# A two-helix minibinder on the surface of POP5

The binder covered a patch of POP5, a protein subunit of ribonucleases P and MRP, here from a bony fish (Osteoglossocephalai). A target helix with exposed aromatic and nonpolar side chains ran through this patch, flanked by a β-strand region and the end of another helix. The binder was a 64-residue miniprotein that laid two helices against it.

Target sequence: MVRLKSRYLLCEVCVSDRSNLLLLDDRAIYTATKAAVARAHGDYGAALSSLGFSVKYLNAHTGIVFLRCRKSHYRLIWSALPFIASLENRGQRVPCFLNCLHVGGTIRTCQKYLVRYNTQQLHRMLPFCQSEAERSEIRKSLLSCTLKKEADDVDEEEDD

Starting binder sequence: GDEGPTFLRAWITEFKNSDDEEFKRRLKRHFELFLEELDDEDDDEELRELIEEFQREIAAWEAS

Co-folded model of the target and the binder:
Amino acid sequence: MVRLKSRYLLCEVCVSDRSNLLLLDDRAIYTATKAAVARAHGDYGAALSSLGFSVKYLNAHTGIVFLRCRKSHYRLIWSALPFIASLENRGQRVPCFLNCLHVGGTIRTCQKYLVRYNTQQLHRMLPFCQSEAERSEIRKSLLSCTLKKEADDVDEEEDD
Amino acid sequence: GDEGPTFLRAWITEFKNSDDEEFKRRLKRHFELFLEELDDEDDDEELRELIEEFQREIAAWEAS
């Protein structure tokens, strides 16, 4: 029996117009990623990297996505991500790029990283707030991150 | 595994040939993550040489 280990790529889909985030879906990301791998590494690399590759989580409101990869081939996928310049949904091209934030061994580890990342980003915004209303919204978001962290029991299967 | 030297060469080549400033910033960010995720099993001389080359290319770009 072959034991297969996974890696999870925590990525943020960045778009110039946030309304375009609503056009994201798992298939668009999957297709764009496989195409990028084929361009960067040829058909053999694309075939090899497709084994065990899936989009495990996508939040279209934030652009956060987790890509599940086999440990043995995740660098093929990861190295191709910078070349993604757009996604396609129902024939509509959405200019974007993927910013890989973290490589983790489990979804839980990636989620913990994401909470820290979001907390840091919110703290970086506080000095630039121009009103108490803006500051209050950021404080509410920080509290939400804390509550989400405490209630975070997302249990993904072990991929070994 | 020899994927590390292979994709680093591709990244360096594309970095040097591109006029797209955002693309260069994306490559730099991914390279920085690569450096954070290195482990002792990735330690080979060719890989180290490519890392140093890309660091020089990024530095030259940032100075321009």
């Amino acid at each position: 029996m072959v034991r297969l280990k996974s890696r999870y790529l925590l990525c943020e889909v960045c778009v110039s117009d946030r309304s375009n985030l609503l056009l994201l879906d798992d298939r668009a990301i999957y297709t764009a990623t496989k195409a990028a791998v084929a361009r960067a590494h040829g058909d053999y690399g694309a075939a090899l990297s497709s084994l065990g590759f899936s989009v495990k989580y996508l939040n279209a409101h934030t652009g956060i996505v987790f890509l599940r990869c086999r440990k043995s081939h995740y660098r093929l996928i990861w190295s191709a991500l910078p070349f993604i310049a757009s996604l396609e949904n129902r024939g509509q091209r959405v200019p974007c790029f993927l910013n890989c934030l973290h490589v983790g061994g489990t979804i839980r580890t990636c989620q913990k990283y994401l909470v820290r990342y979001n907390t840091q980003q919110l703290h970086r915004m506080l000095p630039f707030c121009q009103s108490e209303a803006e500051r209050s919204e950021i404080r509410k978001s920080l509290l939400s991150c804390t509550l989400k962290k405490e209630a975070d029991d997302v249990d993904e299967e072990e991929d070994d | 595994g020899d994927e590390g030297p292979t994709f680093l060469r591709a990244w360096i080549t594309e970095f040097k040939n591109s006029d797209d400033e955002e693309f260069k910033r994306r490559l730099k960010r991914h390279f920085e993550l690569f450096l954070e995720e290195l482990d002792d099993e990735d330690d080979d001389e060719e890989l180290r040489e490519l890392i140093e080359e890309f660091q020089r290319e990024i530095a030259a770009w940032e100075a321009s």

All structures and binding changes described here came from a computational model that assessed predicted interfaces, and none was measured.

At the start, F7, W11 and E14 of the binder's first helix lay along target W78, S79 and F83. Its second helix met target W78, P82 and F83, along with strand residues from F97 to V103. Each design was compared with the parent sequence, meaning the best one found up to that point. All changes refer to binder residues.

## The strand edge and the first helix

In the event of R29V, affinity for the target was predicted to decrease. R29, in the second helix, had formed a hydrogen bond with target N99. With valine, the model could not place the binder reliably. Valine is short, has no side-chain donor and is less comfortable in a helix, any of which may have mattered. The parent sequence stayed as it was.

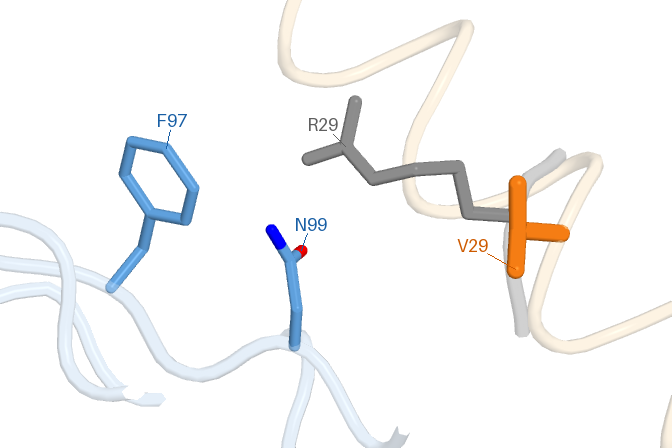
R29V near target F97 and N99, with the old side chain gray, the new one orange and target residues blue. Throughout, dashed lines are the polar contacts of just the one model drawn; only those that persist from model to model count as bonds in the text.

As far as predicted binding went, A10Y was beneficial. Alanine in the first helix had made no consistent contact, whereas tyrosine reached target A40 and F83. Elsewhere, binder H30 gained a hydrogen bond to the W78 backbone, while E22 left F97 and R26 lost its bond to the P82 backbone. The ring probably covered nonpolar surface that alanine could not reach. A10Y entered the parent sequence.

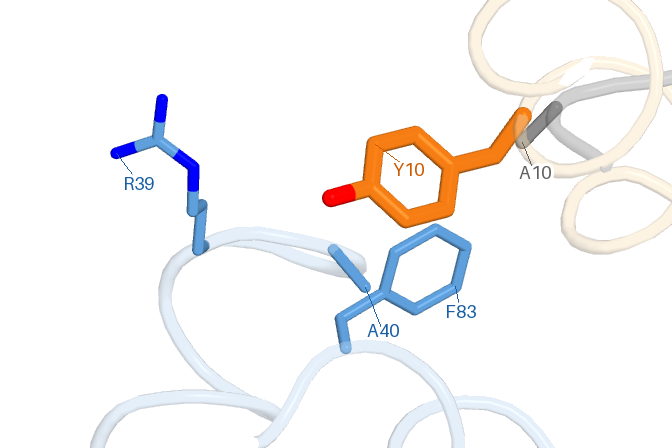
A10Y with target R39, A40 and F83.

The forecast for W11T/H30L on the target was a probable large impairment. Binder W11 had rested against target W78, S79 and F83 and bonded to the S79 backbone. H30 had touched W78 and P82 and bonded to the W78 backbone. The double change gave no dependable complex and was dropped. Threonine cannot fill a tryptophan's space and leucine cannot make histidine's hydrogen bond, but their separate costs remained unknown.

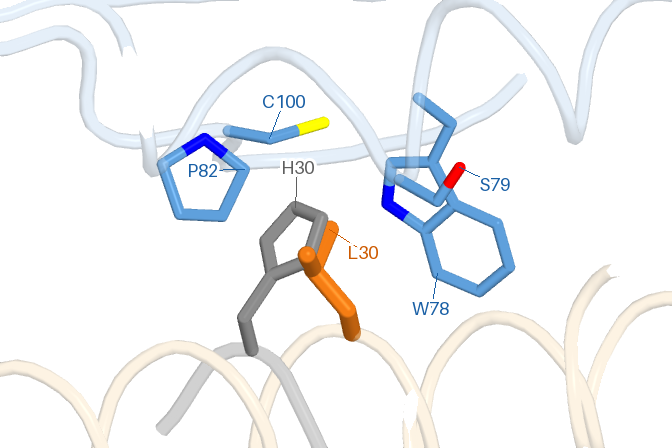
H30L with target W78, S79, P82 and C100.

With T6I, affinity was expected to fall. Neither threonine nor isoleucine at this first-helix position held a lasting contact with the target. Binder H30 lost its bond to the W78 backbone, but the contacts did not explain how position 6 would cause that. T6 was retained.

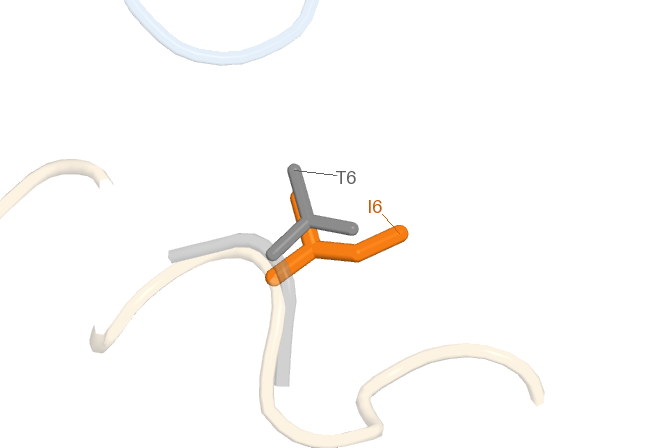
T6I, with no target residue near enough to be drawn.

## Around target W78, P82 and F83

For modelled binding, H30N was detrimental. Asparagine in the second helix stayed against target P82 and hydrogen-bonded to W78, but gave up histidine's packing against W78 and its bond to that residue's backbone. Binder R26 regained its bond to the P82 backbone. In this parent sequence, the smaller amide apparently did not make up for the ring, and the change was set aside.

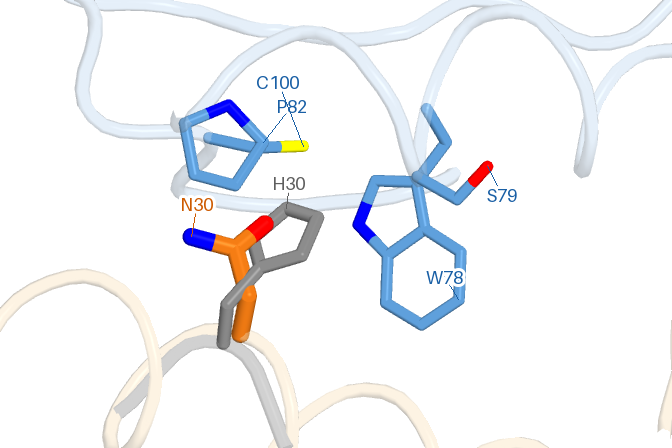
H30N with target W78, S79, P82 and C100.

E14D on the target was predicted to be a severe impairment. E14, in the first helix, had leaned against target F83, and the aspartate design had no trustworthy placement. The two residues carry the same charge, so the likely causes were aspartate's shorter reach and weaker helix preference. Glutamate's methylene groups can offer an aromatic ring a small nonpolar surface. E14 stayed.

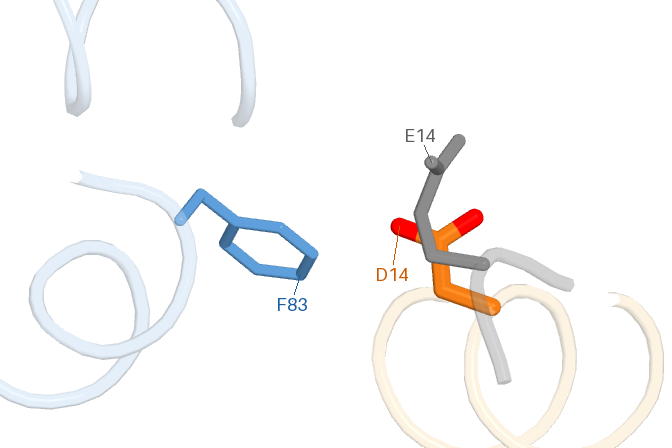
E14D beside target F83.

In the event of F23L/H30N, predicted affinity increased. F23, in the second helix, had touched target F83, and leucine touched both P82 and F83. N30 again bonded to W78 and lay against P82. Binder F7 also reached R75, and R26 recovered its bond to the P82 backbone.

Since H30N alone had fared worse in the same parent sequence, F23L made the difference, perhaps by letting the helix settle more snugly. Leucine was never tried alone, so whether it needed N30 remained open. Both changes were carried forward.

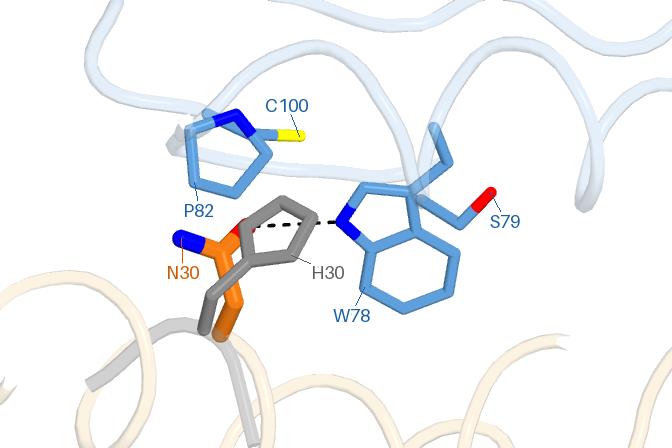
H30N, as part of F23L/H30N, with target W78, S79, P82 and C100.

Where computed binding was concerned, F7S was strongly detrimental. Phenylalanine in the first helix had pressed against target R75 and S79, which serine only grazed. Binder N30 moved its hydrogen bond to the W78 backbone and gained packing there, without rescuing the design. A small polar residue probably left this spot underfilled, and the change was discarded.

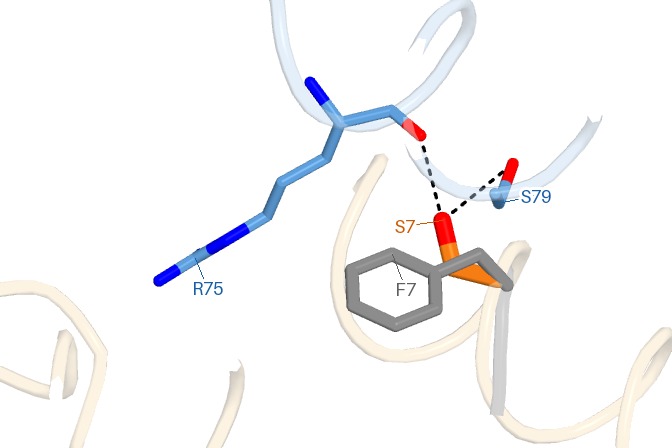
F7S with target R75 and S79.

L27F on the target came out as a probable major impairment. L27, in the second helix, had fitted against target P82 and F83. With phenylalanine, the model found no convincing binding arrangement. Both residues are hydrophobic, so shape was the likelier problem, with a rigid ring crowding a space that suited leucine. L27 was kept.

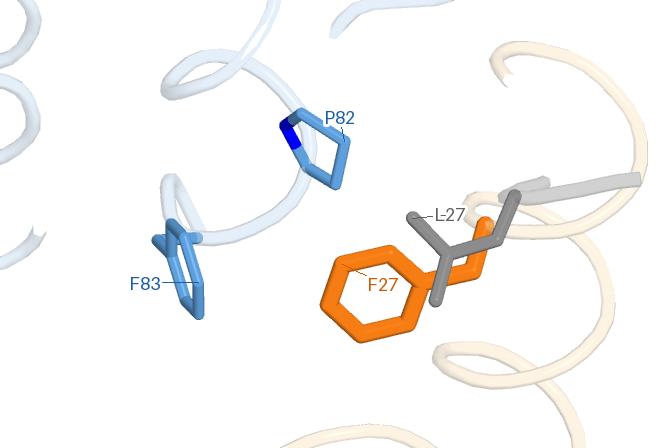
L27F with target P82 and F83.

## The strand contacts and the area near target R75

With E3R/L33Y, affinity was predicted to drop sharply. E3, in the binder's opening loop, had touched target L76, whereas arginine found no stable partner. L33, in the second helix, had contacted W78, C100 and H102, while tyrosine met C100 and L101 instead. Binder R29 gained packing against N99, but L23 lost P82 and N30 lost its bond to W78.

The bulkier tyrosine may have displaced the helix, and arginine may have been unwelcome near the positive target R75. Neither was tested alone, and the pair was rejected.

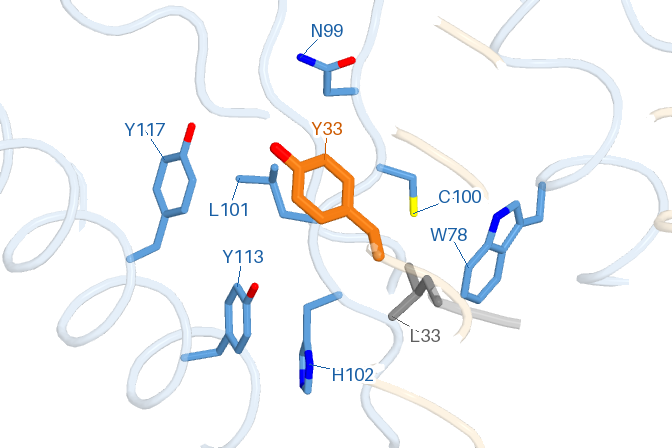
L33Y with target W78, N99, C100, L101, H102, Y113 and Y117.

As far as predicted binding went, R26Q was highly detrimental. R26, in the second helix, had bonded to the target P82 backbone and lain against F97. The glutamine design could not be positioned with any certainty. Glutamine is shorter and uncharged, and may have offered the F97 ring too little. The parent sequence kept R26.

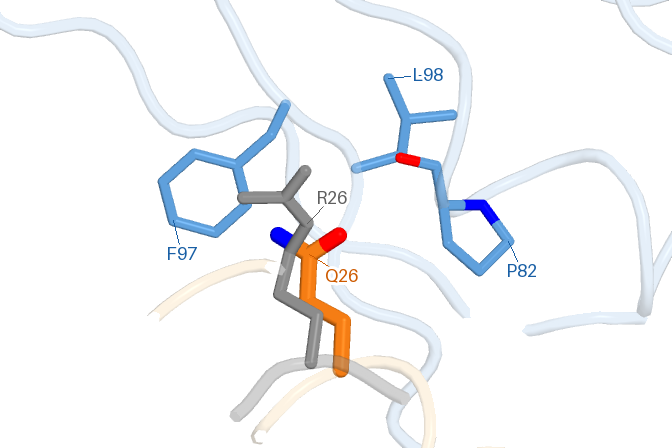
R26Q with target P82, F97 and L98.

The prediction for F7M on the target was a large improvement. Methionine kept phenylalanine's contacts with target R75 and S79 and added W78. Binder Y10 reached H41, F34 reached R75, and E41 formed a salt bridge with K71, although L23 lost P82. A flexible nonpolar chain probably followed this surface better than a rigid ring, while still filling the space serine had left. F7M joined the parent sequence.

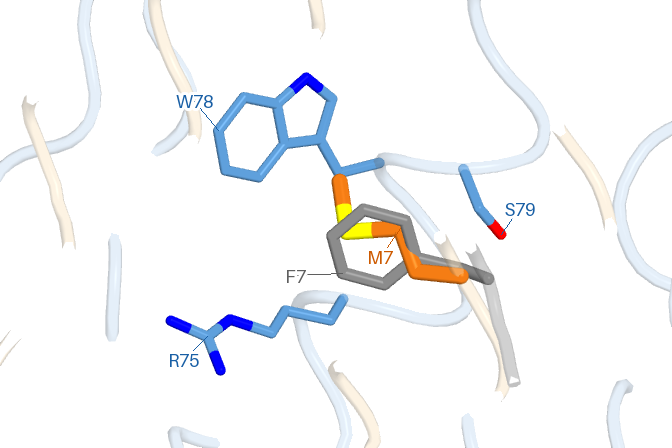
F7M with target R75, W78 and S79.

In the event of R26K, affinity was expected to stay about the same. Lysine remained against target F97 but lacked arginine's bond to the P82 backbone. That bond therefore seemed dispensable in this parent sequence, as long as a long side chain covered F97. With no clear gain, R26 stayed.

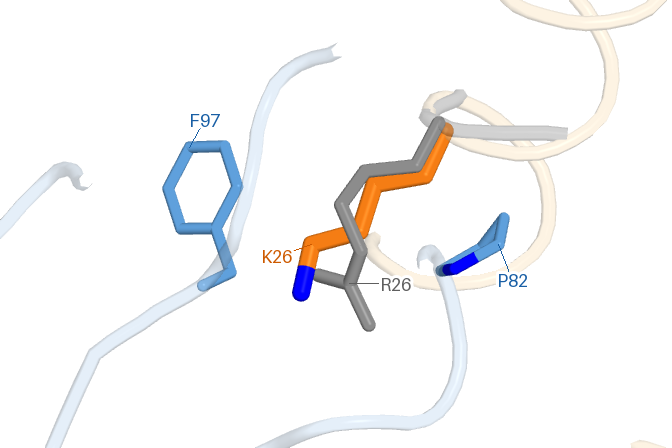
R26K with target P82 and F97.

For modelled binding, E3D/R26Y was neutral. Aspartate touched target L76 just as glutamate had. Tyrosine gave up the P82 backbone bond, but lay against P82, F97, L98 and N99 and bonded to the backbones of L98 and N99. The richer contacts brought no net benefit, though the two changes could have offset each other. Neither was adopted.

Arginine, lysine and tyrosine all reached F97, suggesting that reach mattered more than charge. Glutamine, however, had been tried in an earlier parent sequence.

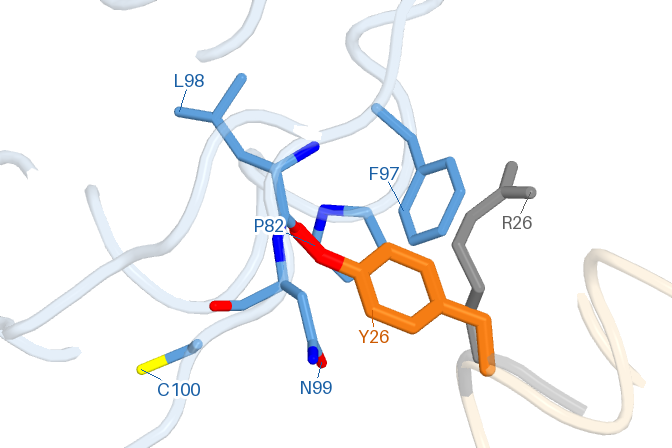
R26Y with target P82, F97, L98, N99 and C100.

M7D on the target was a probable steep impairment. Methionine had nestled against target R75, W78 and S79, and aspartate left the model without a credible complex. Even with R75 nearby, a short, strongly hydrated carboxylate was apparently no substitute for nonpolar bulk, in keeping with the serine result. M7 was retained.

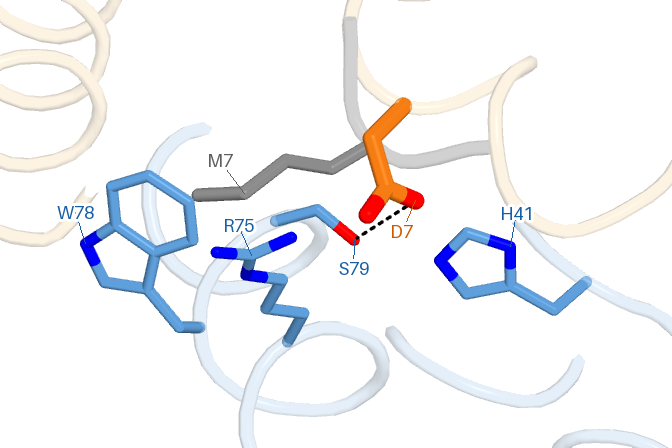
M7D with target H41, R75, W78 and S79.

## The rim of the interface

With E37K, predicted affinity stayed roughly level. E37, in the second helix, had touched target V103. Lysine kept that contact and added a hydrogen bond to the V103 backbone. The nonpolar stem common to both residues probably mattered more than the charge at the tip. The change was not taken up.

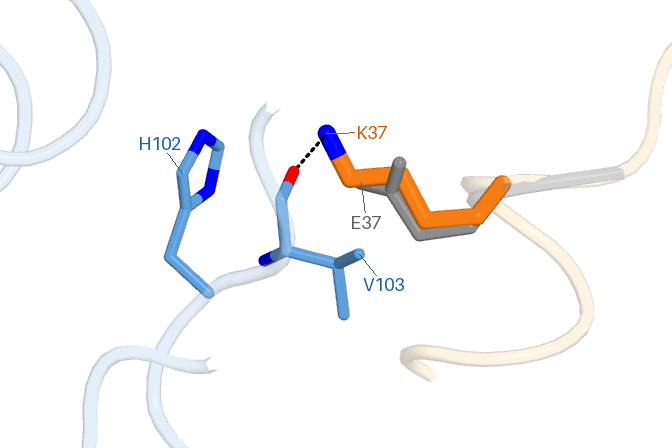
E37K with target H102 and V103.

In terms of computed binding, Y10L was neutral. Tyrosine had contacted target A40, H41, S79 and F83. Leucine held only S79 and F83, while binder L23 regained P82. Together with the earlier gain over alanine, this suggested that nonpolar bulk near F83 counted for more than the ring itself. Y10 remained.

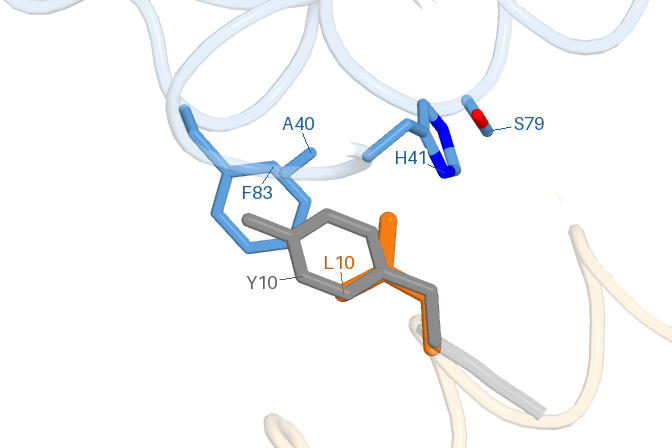
Y10L with target A40, H41, S79 and F83.

D2S on the target was predicted to be a wash. D2, in the opening loop, had formed a salt bridge with target R75, and serine replaced it with a hydrogen bond. Water competes for exposed polar groups, which may explain why the charge added little. D2 was left in place.

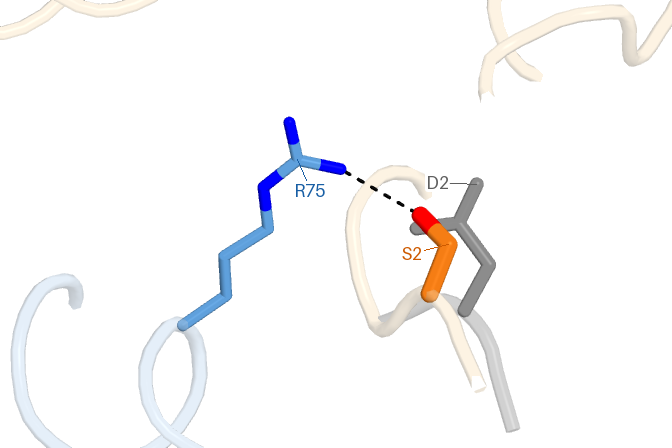
D2S beside target R75.

In the event of E41K, affinity was expected to hold about steady. E41, in the loop after the second helix, had formed a salt bridge with target K71, and lysine put a like charge there instead. Flexible, solvated side chains can probably tolerate such a mismatch. The parent sequence was unchanged.

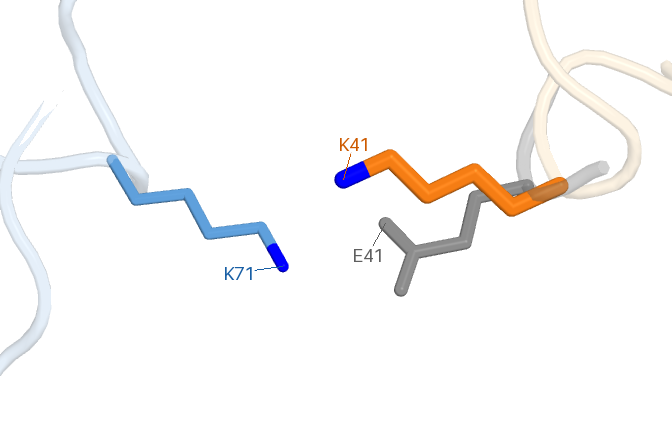
E41K beside target K71.

## What the target asked of a binder

The best design overall carried F7M/A10Y/F23L/H30N. It was predicted to bind far better than the starting design, and its interface was modelled with confidence.

Final binder sequence: GDEGPTMLRYWITEFKNSDDEELKRRLKRNFELFLEELDDEDDDEELRELIEEFQREIAAWEAS

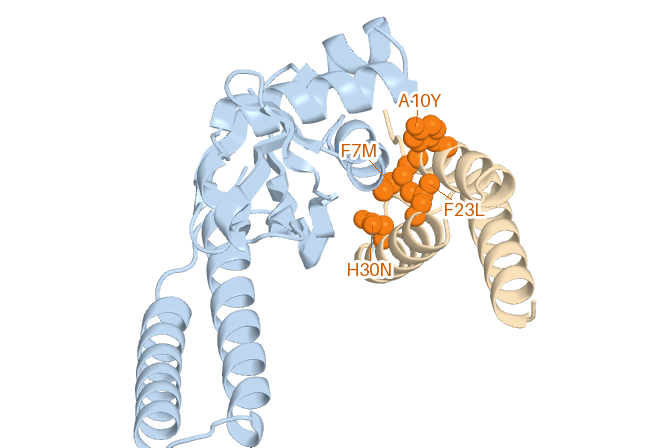
The whole final complex, with the target pale blue, the binder pale orange and the side chains that differ from the start as orange spheres.

The predictions favored close nonpolar packing around target W78, S79, P82 and F83. On the binder's first helix, that meant flexible methionine at position 7, tyrosine or leucine at 10, and glutamate's length at 14. W11 lay at the center of this patch, although it was never changed alone.

On the second helix, they favored leucine at 27, a side chain at 26 large enough to reach target F97, and arginine at 29 to bond with N99. L23 and N30 were favored as a pair. L33 linked target W78 to the strand, but its contribution was not isolated.

The predictions argued against small polar residues at 7, aspartate at 14, glutamine at 26, phenylalanine at 27, valine at 29, isoleucine at 6, and asparagine at 30 while F23 remained. They were largely indifferent to the charge changes tried at 2, 37 and 41, so a well-fitted core appeared to matter more than salt bridges at the rim.